# Mutating a nanobody against the FKBP domain of Cryptococcus FK506-binding protein 4

The surface this nanobody covers is an aromatic pocket rimmed by loops with both nonpolar and charged side chains. It belongs to the FKBP-type prolyl isomerase domain of FK506-binding protein 4 from Cryptococcus neoformans var. neoformans serotype D. All structures and outcomes here are computed, and no binding has been measured.

Target sequence: GKRLGMRYIGKLTNGKQFDANTSGKPFSFVLGKGEVIRGWDEGLAGMAVGGERRLTIPAALAYGNQKIPGIPKNSTLKFDVKLVSIN

Starting nanobody: EVQLVESGGGLVQPGGSLRLSCAASGFTISGRTMAWYRQAPGKGRELVAGILRNGSTDYADSVKGRFTISRDNAKNTLYLQMNSLRPEDTAVYYCAARRLLLSGANGEGSYWGQGTLVTVSS

Residues are numbered sequentially along each chain, without an antibody numbering scheme. In the starting model, binder L101 in CDR3 sits among target Y8, F27, I37, W40 and F79. CDR1, CDR2 and the framework meet the target's K67–G70 loop. Each design mutates the template, meaning the best design so far.

## 1. A35Y

Relative to the template, A35Y lowers predicted affinity. This CDR1 alanine only grazes target P69, and with tyrosine there is no reliable model of the complex. A large ring may not fit so close to the target loop. A35 stays.

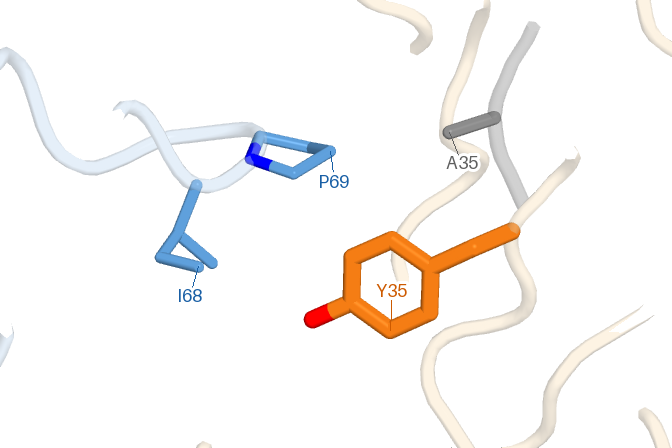
A35Y near target I68 and P69, with the old side chain gray, the new one orange and target residues blue. Only one of the repeated predictions is pictured each time, with dashes for its possible hydrogen bonds; the text counts only contacts that most of the models share.

## 2. L102K

The binder carrying L102K roughly matches the template in predicted binding. Both side chains rest against target F27 from CDR3. Lysine adds a salt bridge to target E35, and binder S103 gains contact with target V36. The cost of stripping water from the charges may offset these gains. L102 stays.

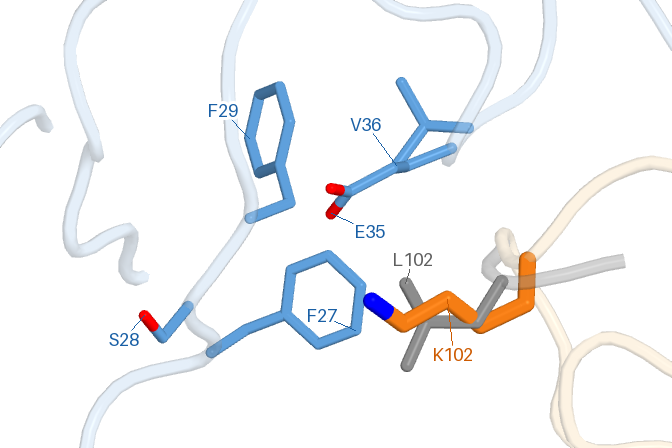
L102K with target F27, E35 and V36.

## 3. A105S

Put simply, A105S is expected to leave binding about as tight as before. This CDR3 alanine has no consistent partner, and serine merely brushes target Q66, so its hydroxyl probably has little to offer. Binder L101 loses its packing against target I37 without evident cost. A105 stays.

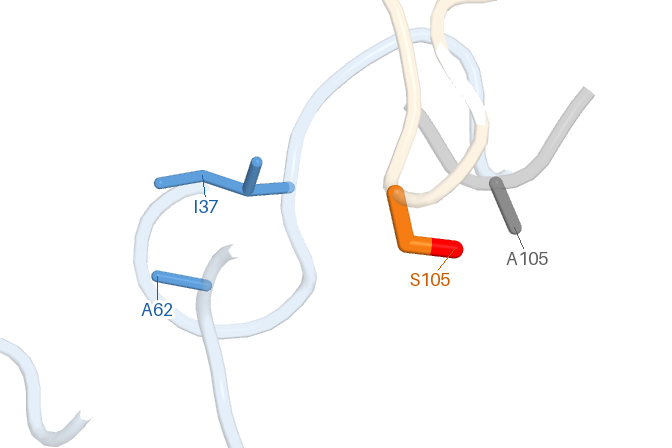
A105S near target I37 and A62, with the old binder laid onto the new pose.

## 4. A35F

Against the template, A35F reduces computed affinity. Alanine's light touch on target P69 gives way to an uncertain binding pose. Phenylalanine lacks tyrosine's hydroxyl, so ring bulk is the likely problem in both mutations. Alanine is retained.

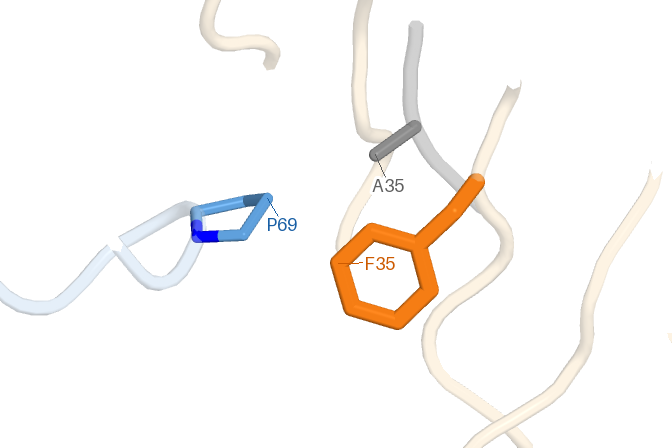
A35F beside target P69.

## 5. R98S

With R98S, the binder performs about as well as the template in modelled binding. The CDR3 arginine skims target Q66 and I68, while serine makes no lasting contact and binder L101 stops packing against target I37. Arginine apparently contributes little, but the template is unchanged.

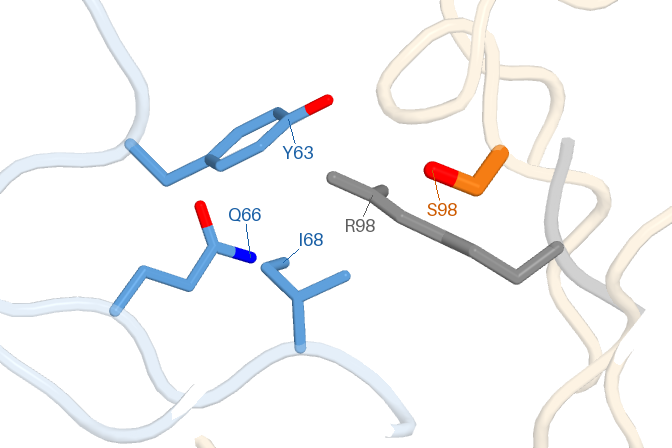
R98S with target Y63, Q66 and I68.

## 6. L52P

L52P makes the binder stick less tightly in the prediction. This CDR2 leucine lies against target P69 and G70, whereas the proline variant cannot be placed with confidence. Proline may both remove that nonpolar cover and distort the CDR2 backbone. L52 stays.

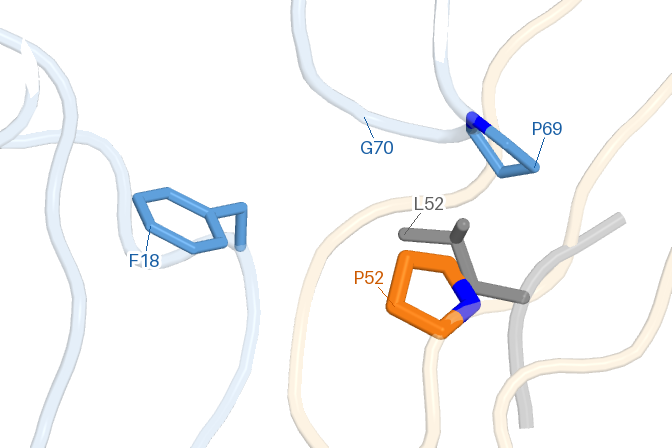
L52P with target F18, P69 and G70.

## 7. G50Q

With the template as baseline, G50Q sharply lowers predicted affinity. The CDR2 glycine just reaches target P69, and glutamine leaves no dependable pose. The absence of a side chain may be what lets the target loop approach. G50 stays.

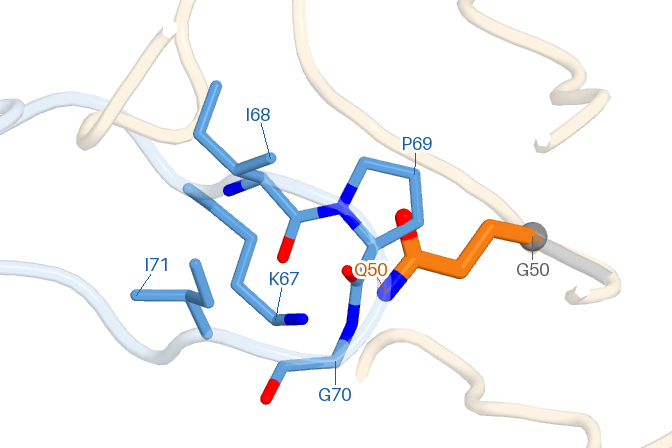
G50Q against target K67–I71, with the variant laid onto the earlier design's pose.

## 8. R98F

The binder carrying R98F outperforms the template in predicted binding. Where arginine only skims target Q66 and I68, phenylalanine packs against I68 and P69, although binder L101 loses its packing on target I37. Since serine brings no gain here, the benefit probably comes from the ring covering nonpolar surface rather than from removing the charge. R98F enters the template.

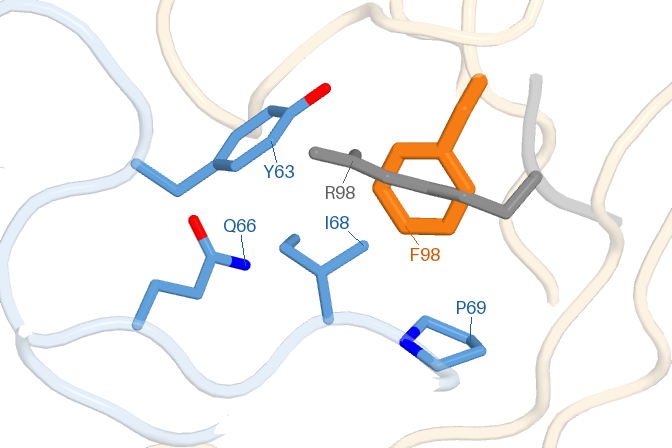
R98F with target Y63, Q66, I68 and P69.

## 9. G50M

In short, G50M is predicted to loosen binding greatly. Glycine's slight contact with target P69 is again replaced by an unresolved pose. Polar glutamine and nonpolar methionine fare alike, which suggests a lack of room. Glycine is retained.

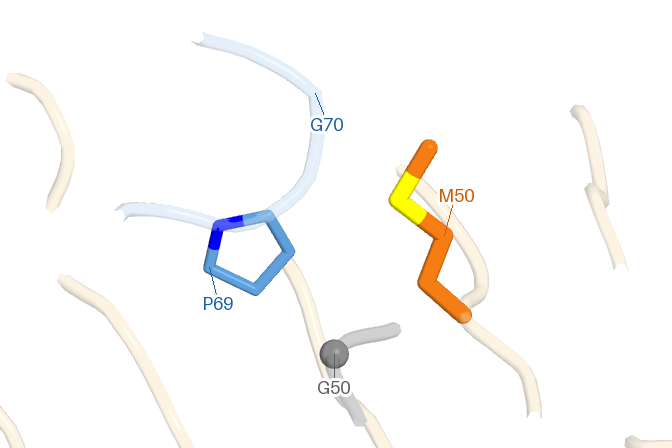
G50M beside target P69 and G70.

## 10. L101P

Compared with the template, L101P raises computed affinity. In this template, leucine packs against only target Y8 and F27. Proline also reaches I37, W40 and F79, and forms a hydrogen bond between its backbone and that of I37. Its compact ring plausibly suits a prolyl isomerase pocket and may steady CDR3. L101P is carried forward.

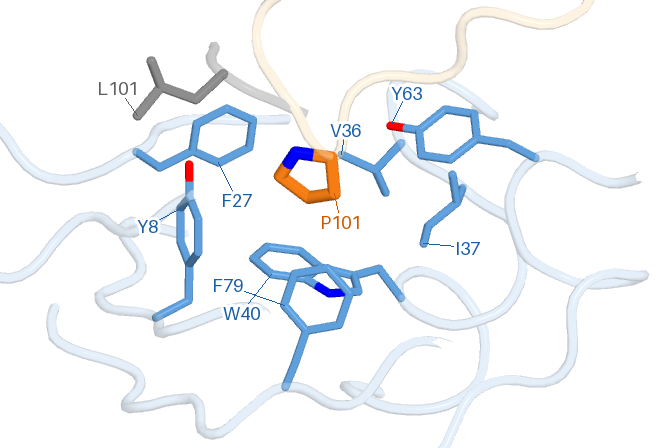
L101P among target Y8, F27, I37, W40 and F79, with the old binder laid onto the new pose.

## 11. G104L

With G104L, the binder far surpasses the template in modelled binding. Glycine hardly meets target Y63, but leucine nestles against Y63, Q66 and I68, probably filling open space at the pocket's rim. Nearby in CDR3, S103 gains contact with target V36, while binder N106 packs against target E35 and hydrogen-bonds to its backbone. G104L joins the template.

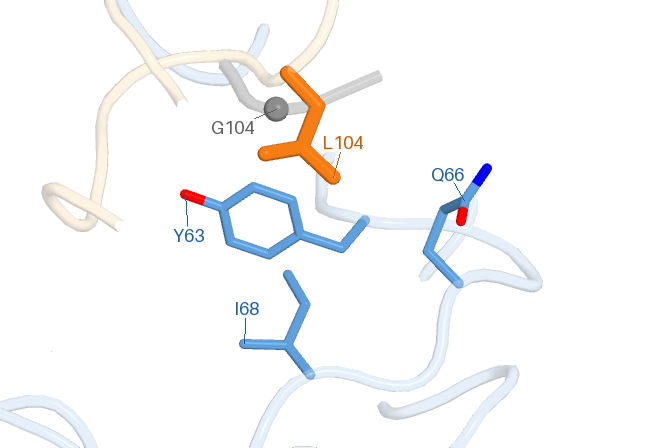
G104L with target Y63, Q66 and I68.

## 12. L100V

L100V is expected to make the binder hold much less tightly. Valine keeps this CDR3 position's backbone hydrogen bond to target Y8 and its packing on F18 and Y63, but trades D19 and I68 for I71 and F79. Binder P101 loses its backbone hydrogen bond to target Y63, and binder N106 lets go of target E35. The shorter, β-branched side chain may shift the whole loop. L100 stays.

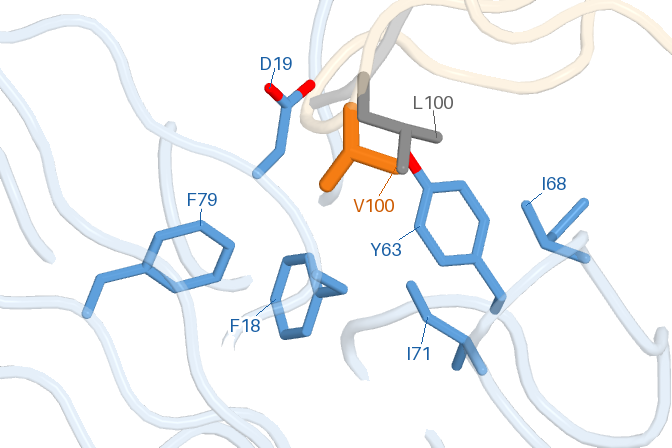
L100V among target F18, D19, Y63, I68, I71 and F79.

## 13. R99Y

R99Y takes predicted affinity below the template's. The CDR3 arginine brushes target F27, while tyrosine finds no steady partner. Binder L104 loses target Q66, and binder N106 loses its hold on target E35. The effect therefore seems indirect, perhaps acting through loop shape. R99 stays.

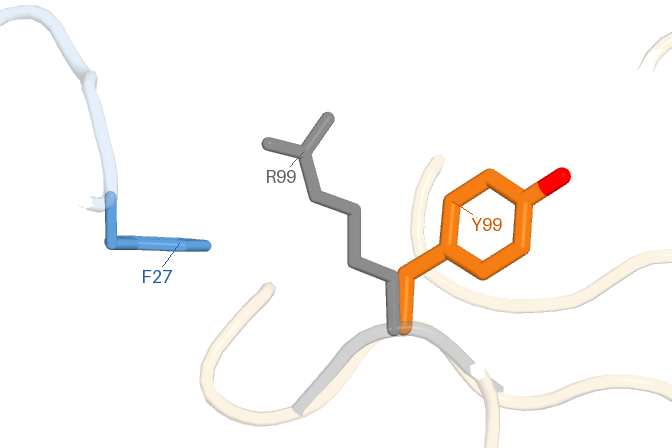
R99Y near target F27.

## 14. F98Y

The binder carrying F98Y underperforms the template in computed binding. Both rings cover target I68 and P69, so the direct contacts do not explain the drop. Binder D58, L104 and N106 lose packing on target P69, Q66 and E35, respectively, hinting that the hydroxyl disturbs the wider fit. F98 stays.

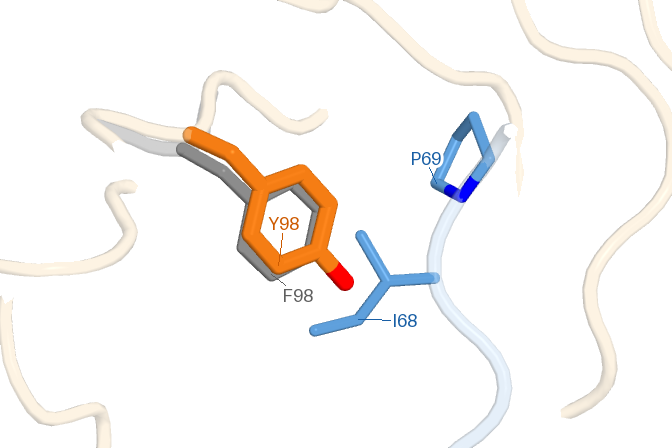
F98Y beside target I68 and P69.

## 15. P101L

Put simply, the reversion P101L is predicted to make the binder stick far less tightly. Leucine keeps proline's pocket contacts and backbone hydrogen bonds. However, binder L100 loses its hydrogen bond to target Y8 and its packing on Y63, and binder D58 slips off target P69. Proline's advantage may thus lie more in organizing CDR3 than in its own contacts. P101 stays.

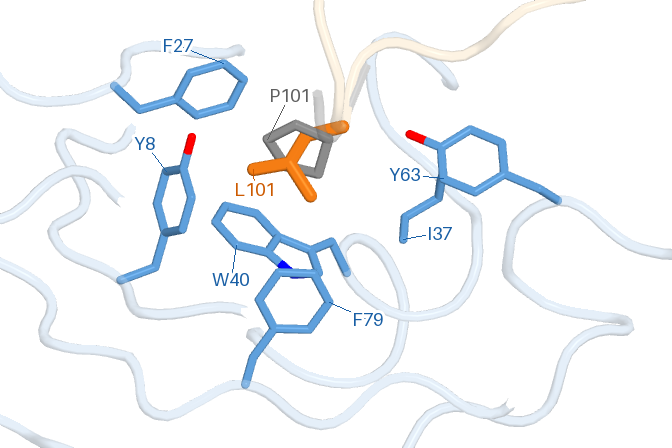
P101L among target Y8, F27, I37, W40, Y63 and F79.

## 16. D58F

Relative to the template, D58F lowers modelled affinity. This CDR2 aspartate forms a salt bridge with target K67, rests on P69 and hydrogen-bonds to the G70 backbone. Phenylalanine only leans on G70, which probably cannot repay the lost polar interactions. D58 stays.

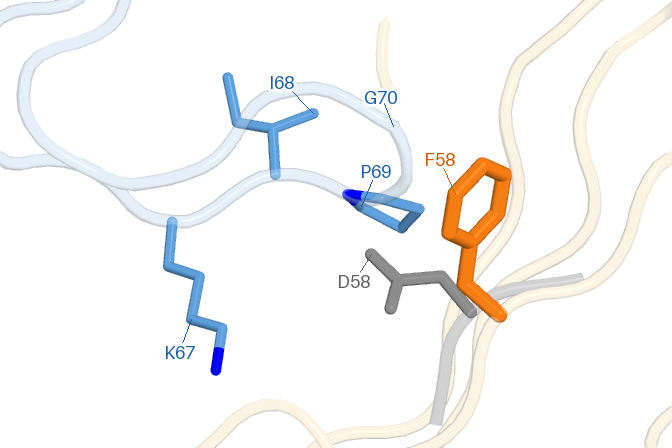
D58F with target K67, I68, P69 and G70.

## The resulting nanobody

The best design combines R98F, L101P and G104L. It has a confidently modelled interface and is predicted to bind far better than the starting nanobody.

Final sequence: EVQLVESGGGLVQPGGSLRLSCAASGFTISGRTMAWYRQAPGKGRELVAGILRNGSTDYADSVKGRFTISRDNAKNTLYLQMNSLRPEDTAVYYCAAFRLPLSLANGEGSYWGQGTLVTVSS

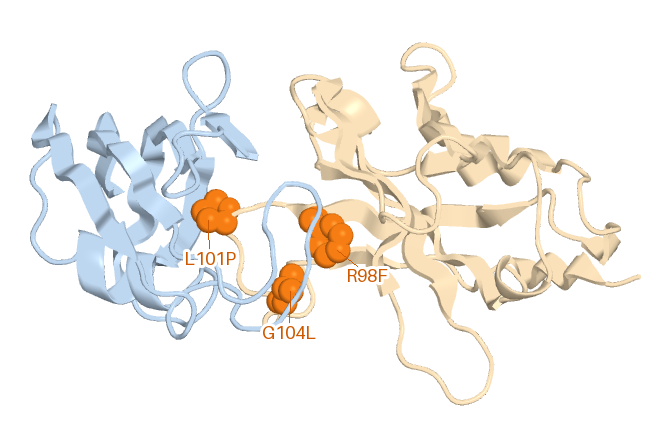
The final complex, with the target pale blue, the binder pale orange and the R98F, L101P and G104L side chains as orange spheres.

## What this target wants from a binder

The predictions favor a CDR3 that seats proline at 101 in the aromatic pocket, with backbone hydrogen bonds from the loop to target Y8, I37 and Y63. Around it they favor nonpolar side chains: leucine at 100 and 104 against target Y63 and I68, and phenylalanine at 98 over target I68 and P69.

Facing the target's K67–G70 loop, they favor small residues at binder positions 35 and 50, leucine at 52 for cover, and aspartate at 58 to pair with target K67. Binder positions 102 and 105 tolerate lysine and serine, respectively, at least in the starting design.

The predictions argue against bulk at binder positions 35 and especially 50, proline at 52, phenylalanine at 58, tyrosine at 99 and a return to leucine at 101. Even conservative mutations such as F98Y and L100V call for caution, since they can cost contacts elsewhere in the interface.